Interviewer: The starting design is a nanobody against a CheW-like domain-containing protein from Gammaproteobacteria.

Target: MRSMRRSEPGVQESQAWRLTLGEGVQAAVSERELVHLVETPALLTVPTCPYFCQWVLVWHERLLPTIDLAAWLQGAPTAHGDRTLAGIVAYQSAPDAMPDYGALLLTKIPERLRVTDDQACELPDHPGGWRELAWSCFRQGEATLPILDLPHLFSQGLPNR

Starting nanobody: EVQLLESGGGEVQPGGSLRLSCAASGFTISDYEISWYRQAPGKQREWVSYINEFGFTWYAESVKGRFTISRDNAKNTLYLQMSSLRAEDTAVYYCAKLIVVISGISNGQTPYVWGQGTLVTVKP

Here is the predicted structure of the unmutated complex.
């Protein structure tokens, strides 16, 4: 008999967060990647950044790069009223690297999800651009949820659209 | 006034276990991000494990599944529970209080205050 960390059957199950980035725009991150929520975030404008990342968020003596992914997907700024909520995310740029932090603008409180490997699906074609934001996707009911590539978003940057 | 003191090191057989402690003074450990690092003879100091102020934990790939970081806020102490120890785990282990470093549109964390270290030796 082999040694197992868990006693459950071979069903693979993961926890994730559903993020609402804008109207009709949803994506997912893993359970450990969303570490905090900030309502009415304190945003400081960064003059040299593109329209989708014009801000840093002040959090616990940090200035976090802040991305409006819905703005990036539509190729234009969103309304200011959509900036009432931010998710603080943590990610590792490499397997042996300490995590870094960033912020994503949200329009709704994130929801917990359970996902399994058999839910995998193709990235949505509409809106275009998900290939730059996500490394995979899964189905949840009739919805599709791209899984964000946080190291790519915050470390390598997104091209202008 | 800010000090970190590691303890719990010693000699252990392969496959054995040790628990390291890092007692903090001059600050409240739960308000800050604290990491374990290690330095094997002739090698650079490398990151081992990290816990943030919200209790989320991360591990270097080489120790994932074998080491567990935790803290006891009442004792103002950080722990590293090590199990399934191997010869390559032989090193001086340090805890470190981190400070945020801002670089362009991103930020990072770097050790600011170090402990004196505690030696772990895994014998054949």
């Amino acid at each position: 008999m082999r040694s197992m960390r868990r006693s459950e059957p071979g069903v693979q199950e993961s926890q994730a967060w559903r993020l609402t980035l804008g109207e009709g725009v949803q994506a997912a991150v893993s359970e450990r990647e969303l570490v905090h929520l900030v309502e009415t975030p304190a945003l400081l404008t960064v003059p040299t950044c593109p329209y989708f990342c014009q801000w840093v968020l002040v959090w616990h003596e940090r200035l976090l790069p802040t991305i409006d992914l819905a703005a990036w997907l539509q190729g234009a700024p969103t309304a200011h009223g959509d900036r009432t909520l931010a998710g603080i995310v943590a990610y590792q740029s490499a397997p042996d690297a300490m995590p870094d932090y960033g912020a994503l603008l949200l329009t709704k409180i994130p929801e917990r999800l359970r996902v399994t490997d058999d839910q995998a699906c193709e990235l949505p074609d509409h809106p275009g651009g998900w290939r730059e934001l996500a490394w995979s996707c899964f189905r949840q009911g009739e919805a599709t949820l791209p899984i964000l590539d946080l190291p790519h978003l915050f470390s390598q940057g997104l091209p202008n659209r | 006034e800010v000090q970190l003191l590691e303890s719990g090191g010693g000699e252990v057989q392969p496959g054995g276990s040790l628990r390291l402690s890092c007692a903090a003074s001059g600050f409240t450990i739960s308000d800050y991000e604290i990491s374990w690092y290690r330095q094997a003879p002739g090698k650079q100091r490398e990151w081992v494990s990290y816990i943030n102020e919200f209790g989320f934990t991360w591990y270097a790939e080489s120790v994932k599944g074998r080491f567990t970081i935790s803290r006891d806020n009442a004792k103002n102490t950080l722990y590293l529970q090590m199990s399934s120890l191997r010869a390559e785990d032989t090193a001086v282990y340090y805890c470190a209080k981190l400070i945020v470093v801002i670089s362009g549109i991103s930020n990072g964390q770097t050790p600011y205050v170090w402990g004196q270290g505690t030696l772990v030796t895994v014998k054949p």

With each chain numbered sequentially, how does it sit?

Designer: Its CDR2 region lays aromatic side chains against the target, framework W47 covers target residues D96 to P99, and CDR1 and CDR3 converge on target R62. All structures and binding effects here are computed, not measured. Each variant is compared with its parent, the best design so far.

Interviewer: What does F56M/W58Y do in CDR2?

Designer: Binder F56 rests on target V35, and W58 on target A90, Q92 and P99. The pair brings a large predicted loss, with no reliable pose. The original rings probably fill this surface better, though either replacement could be responsible.

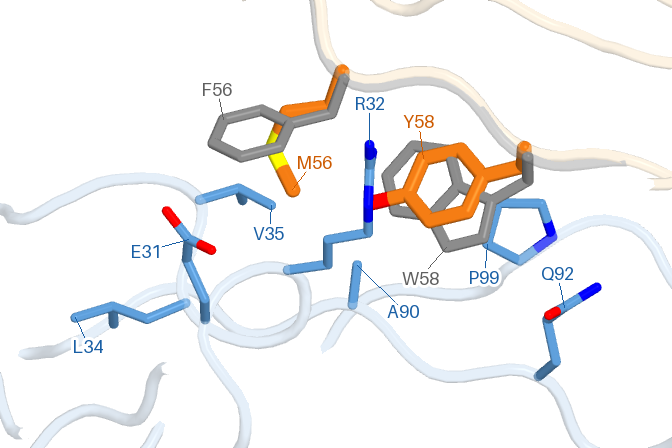
F56M/W58Y overlaid on the parent's pose, with old side chains gray, new ones orange, and target residues including V35, A90, Q92 and P99 blue. Each close-up shows one of several predicted models, with close polar atoms joined by dashes; the discussion ignores those that don't recur across predictions.

Interviewer: And G108P/T110Q in CDR3?

Designer: Neither original residue holds a steady target contact. The variant ranks worse, and its placement is uncertain. Proline may forbid a backbone shape that glycine allows, but its effect is not isolated.

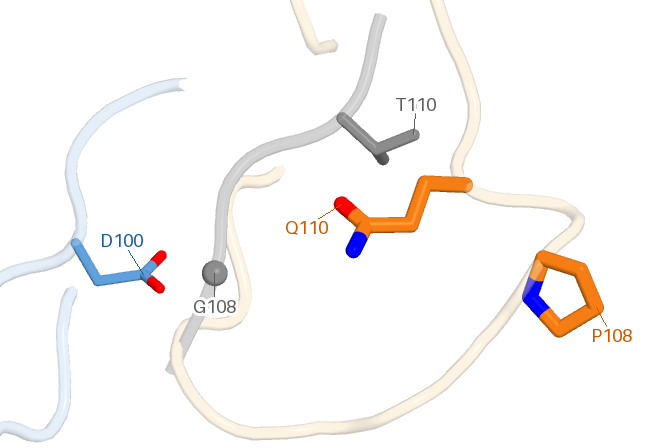
G108P/T110Q overlaid on the parent's pose, near target D100.

Interviewer: What about F54L/F56Y?

Designer: In CDR2, F54 lies against target H36, W59 and H60, while F56 meets target V35. This is expected to reduce affinity sharply. No convincing pose emerges, so one or both packing sites may be disturbed.

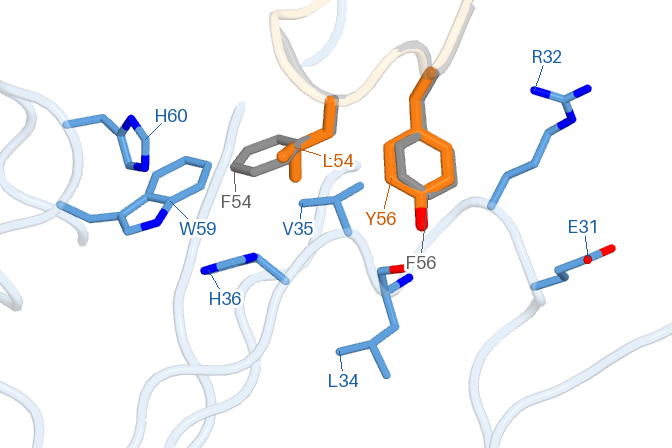
F54L/F56Y overlaid on the parent's pose, with target V35, H36, W59 and H60.

Interviewer: How does I34M/T110E fare?

Designer: I34 in CDR1 and T110 in CDR3 both lack lasting contact with the target. The variant ranks better and becomes the parent. Neither new residue engages the target, although binder I105 gains packing on target V56 and binder Y50 loses it on target M98. The contacts do not explain the gain or show which replacement matters.

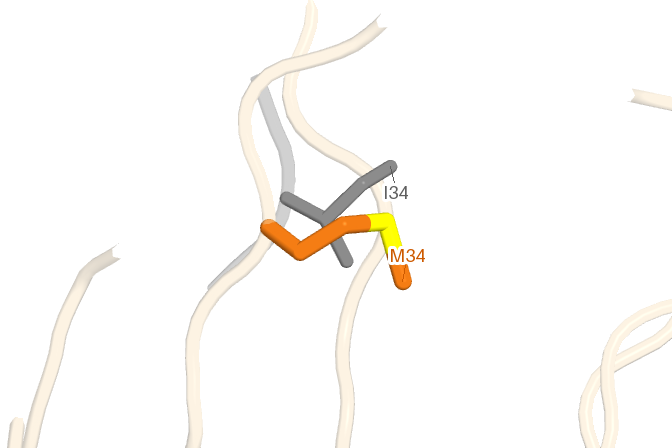
I34M, with no target residue near enough to draw.

Interviewer: What happens with N107L?

Designer: This CDR3 asparagine touches target R62 and L63, hydrogen-bonding to the latter's backbone. Leucine is predicted to impair binding severely, leaving no dependable pose. A greasy side chain probably suits this spot poorly, since it cannot satisfy polar backbone groups.

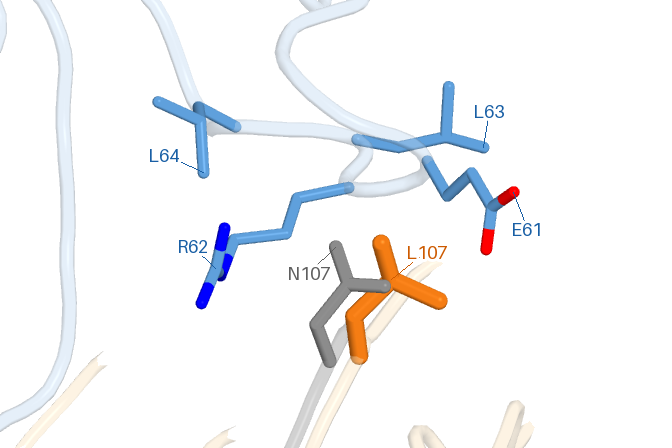
N107L beside target E61, R62, L63 and L64.

Interviewer: And E33W in CDR1?

Designer: E33 forms a salt bridge with target R62. The variant is far inferior by the score and cannot be placed confidently. Tryptophan removes the complementary charge and adds bulk, and either could hurt.

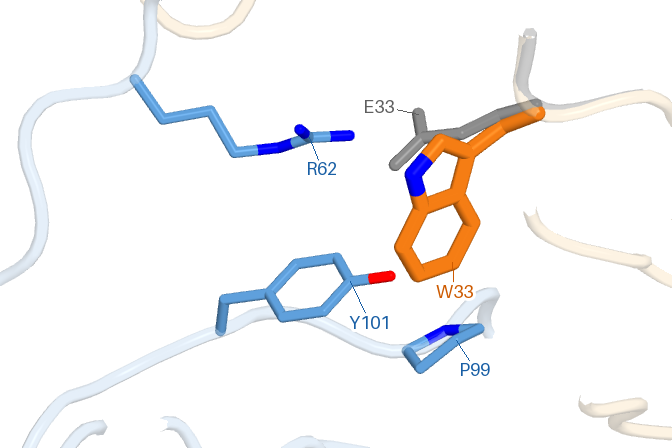
E33W overlaid on the parent's pose, with target R62, P99 and Y101.

Interviewer: What about smaller residues, with E33T/S35G?

Designer: E33 holds that salt bridge, while nearby S35 only grazes target M98. The predicted loss is large, again without a settled pose. S35G may contribute, but losing the negative charge facing target R62 would account for both E33 variants.

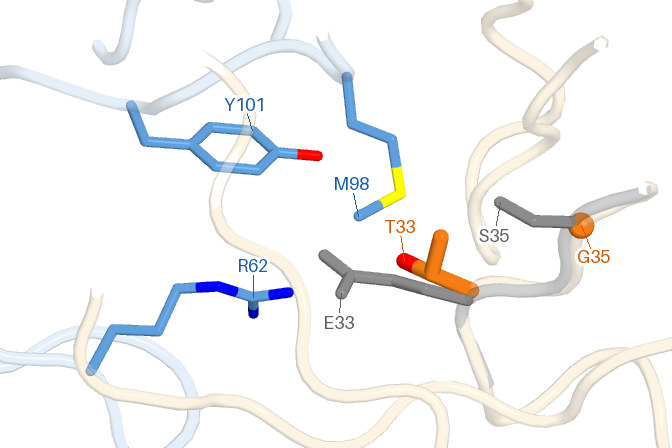
E33T/S35G overlaid on the parent's pose, with target R62, M98 and Y101.

Interviewer: What does I99K do?

Designer: I99 in CDR3 has no regular partner on the target. Lysine is expected to enhance affinity and is carried forward. It makes no steady contact either, but binder Y50 regains target M98, and binder Q109 packs there too and hydrogen-bonds to target R62. Binder N107 gives up its bond to target L63. The benefit looks indirect, perhaps through the loop's shape.

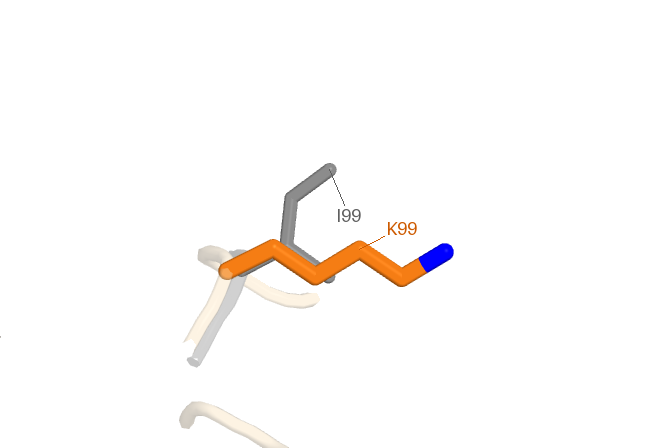
I99K, with no target residue within drawing range.

Interviewer: And Q109A, further along CDR3?

Designer: Besides meeting target R62 and M98, Q109 hydrogen-bonds to the backbone of target P99. Alanine ranks about the same, so the parent stays. It only brushes target R62 and M98, while binder N107 recovers its bond to target L63. That may compensate, or the glutamine's contacts may be worth less than they appear.

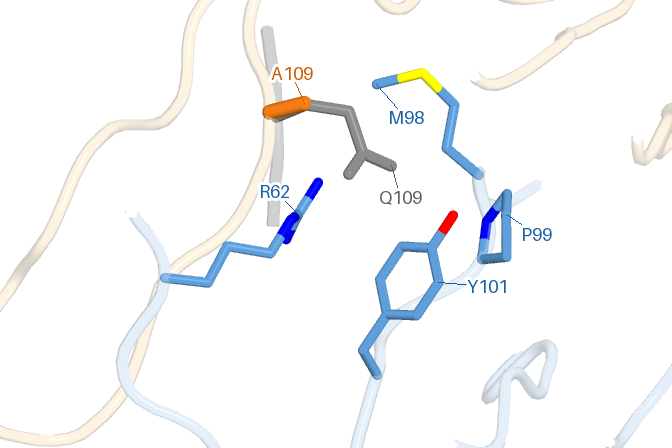
Q109A among target R62, M98, P99 and Y101.

Interviewer: How about N107W?

Designer: In this parent, N107 lightly touches target R62 through P65, D100 and Y101. Tryptophan ranks far worse, with no trustworthy pose. Light contact need not mean spare room, and the indole is probably too large here.

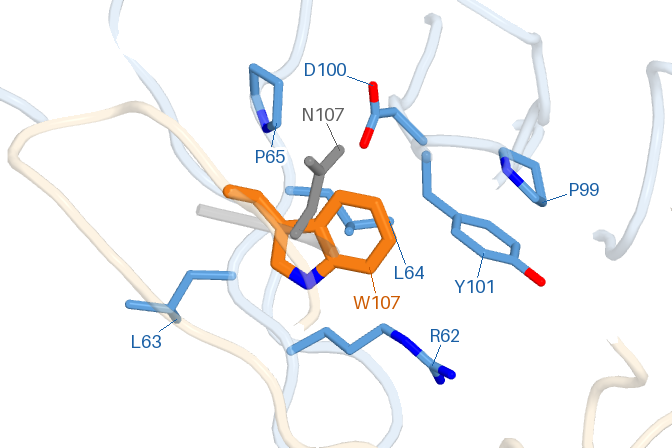
N107W beside target R62 through P65, D100 and Y101.

Interviewer: What does F54L do alone?

Designer: F54 sits against target H36, W59 and H60. Leucine gives a predicted gain and joins the parent. It keeps the same partners, and binder N107 now packs against target P65. The patch seems to need hydrophobic contact without requiring a ring. This also casts suspicion on F56Y in the earlier pair.

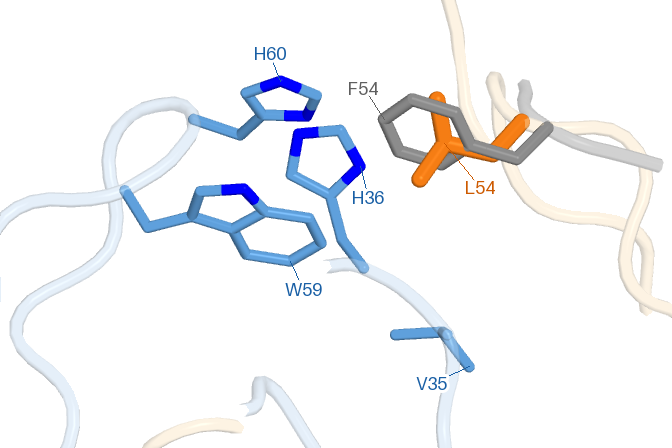
F54L against target V35, H36, W59 and H60.

Interviewer: And W58Y/Q109I?

Designer: W58 spans target V35, A90, Q92 and P99, while Q109 contacts target R62, M98 and P99. The variant is predicted to impair binding greatly, and its pose is unresolved. Both variants containing W58Y fare badly, suggesting that tyrosine covers too little surface, but neither isolates it.

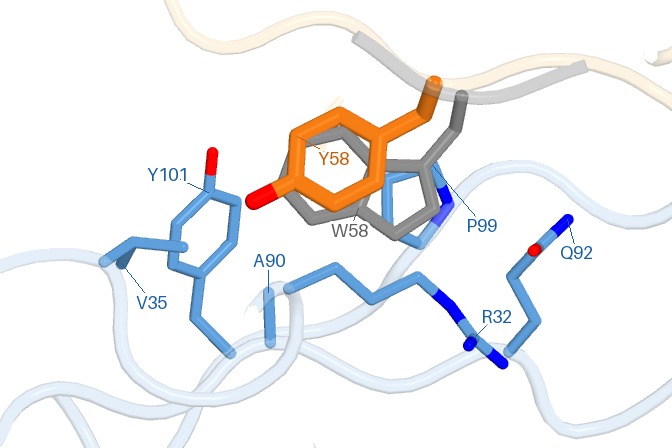
W58Y with target V35, A90, Q92 and P99.

Interviewer: What about F56Y by itself?

Designer: F56 leans on target V35. Adding the hydroxyl is expected to reduce affinity substantially. Tyrosine still reaches that valine, and binder I102 gains target L63, but binder N107 loses packing on target P65 and Y101 and a bond to the latter's backbone. The hydroxyl may be hard to accommodate, shifting the nanobody enough to disturb CDR3.

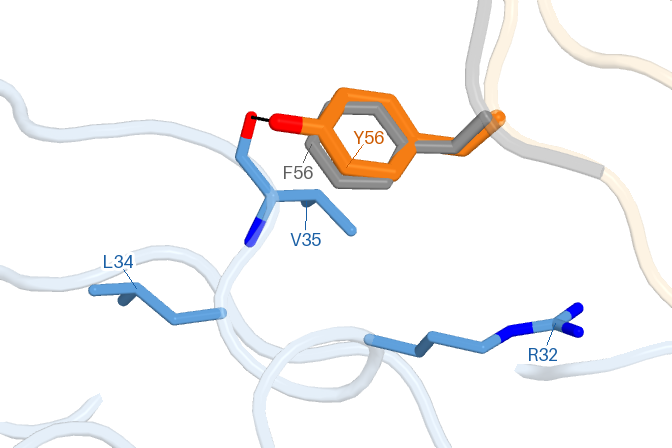
F56Y near target R32, L34 and V35.

Interviewer: How does S106Y/N107Q compare?

Designer: S106 in CDR3 skims target L63. N107 now packs against target P65 and Y101, with hydrogen bonds to target R62 and the Y101 backbone. The pair ranks far worse. The tyrosine takes over target P65, and the glutamine moves to target R62, L63 and L64, bonding to the L63 backbone. Binder I105 gains target V46, but binder Y50, L54 and V100 lose packing on target M98, H36 and R62, respectively. The larger residues seem to make local contacts at the expense of the wider fit.

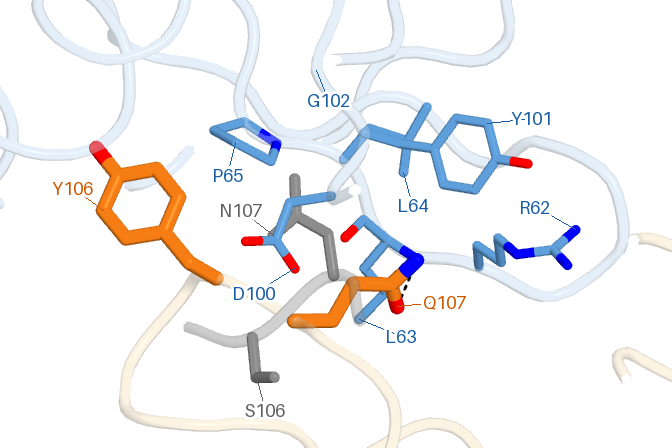
S106Y/N107Q with target R62 through P65 and Y101.

Interviewer: What happens with N52L in CDR2?

Designer: N52 hydrogen-bonds to target Y101. A large predicted loss follows, with no clear placement. Leucine is similar in size but its side chain cannot hydrogen-bond, so polarity probably matters here.

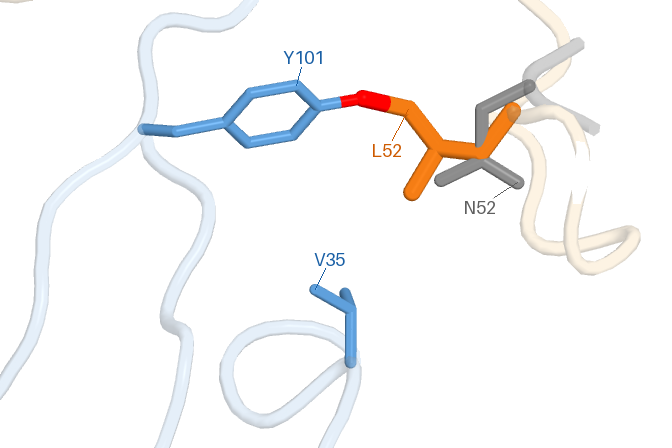
N52L near target V35 and Y101.

Interviewer: And Q109P/Y112D in CDR3?

Designer: Q109 bonds to target R62 and P99 and rests on M98, while Y112 has no steady target contact. This variant is far inferior by the score. Proline makes only glancing contacts, and aspartate no lasting ones. Binder W47 and I102 gain packing, but binder L54 loses target H36, and binder N107 loses its bond to target R62 and packing on P65. Since alanine is tolerated at 109, proline's rigidity or the change at 112 is a likelier cause than the missing glutamine.

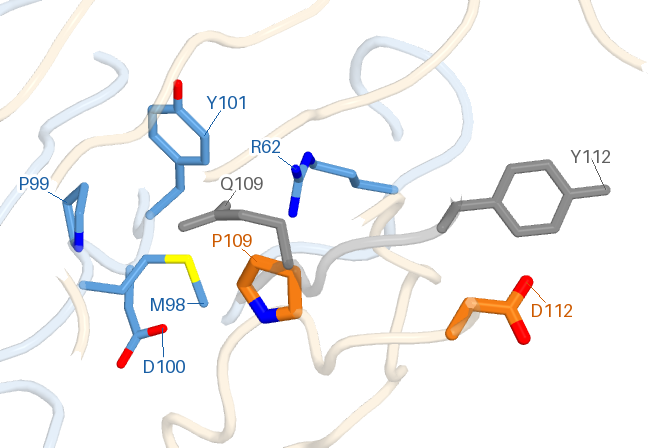
Q109P/Y112D with target R62 and M98 through Y101.

Interviewer: Which design is best overall?

Designer: The one carrying I34M/F54L/I99K/T110E, which ranks far better than the start and has a confidently predicted interface.

Its sequence: EVQLLESGGGEVQPGGSLRLSCAASGFTISDYEMSWYRQAPGKQREWVSYINELGFTWYAESVKGRFTISRDNAKNTLYLQMSSLRAEDTAVYYCAKLKVVISGISNGQEPYVWGQGTLVTVKP

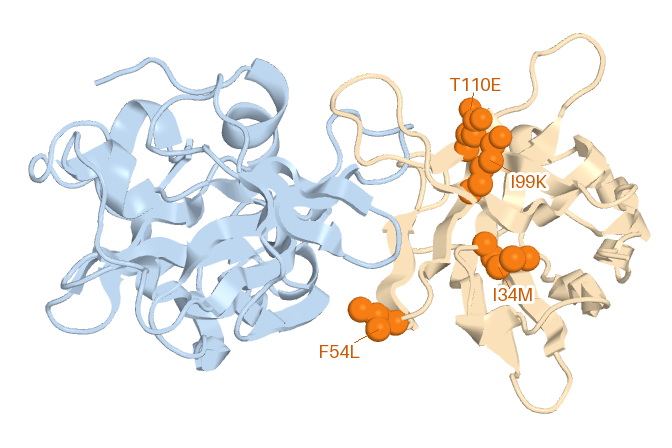
The whole final complex, with the target pale blue, the binder pale orange and side chains that differ from the start as orange spheres.

Interviewer: What does this target want from a binder?

Designer: The predictions favor hydrophobic packing beside closely fitted polar contacts. For packing, that means leucine at binder 54 against target H36, W59 and H60, phenylalanine at 56 on target V35, and probably tryptophan at 58. Binder W47 and Y50 cover the target loop around M98, though neither is varied.

For the polar contacts, they favor a negative charge at binder 33 facing target R62, and asparagines at 52 and 107 beside target Y101. Binder 109 accepts glutamine or alanine. Away from direct contact, they prefer binder K99 and the M34/E110 pair.

They argue against removing the charge at 33, adding a hydroxyl at 56, putting greasy residues at 52 or 107, and enlarging 107. Proline at 108 or 109 also looks unfavorable, though that evidence comes only from paired replacements.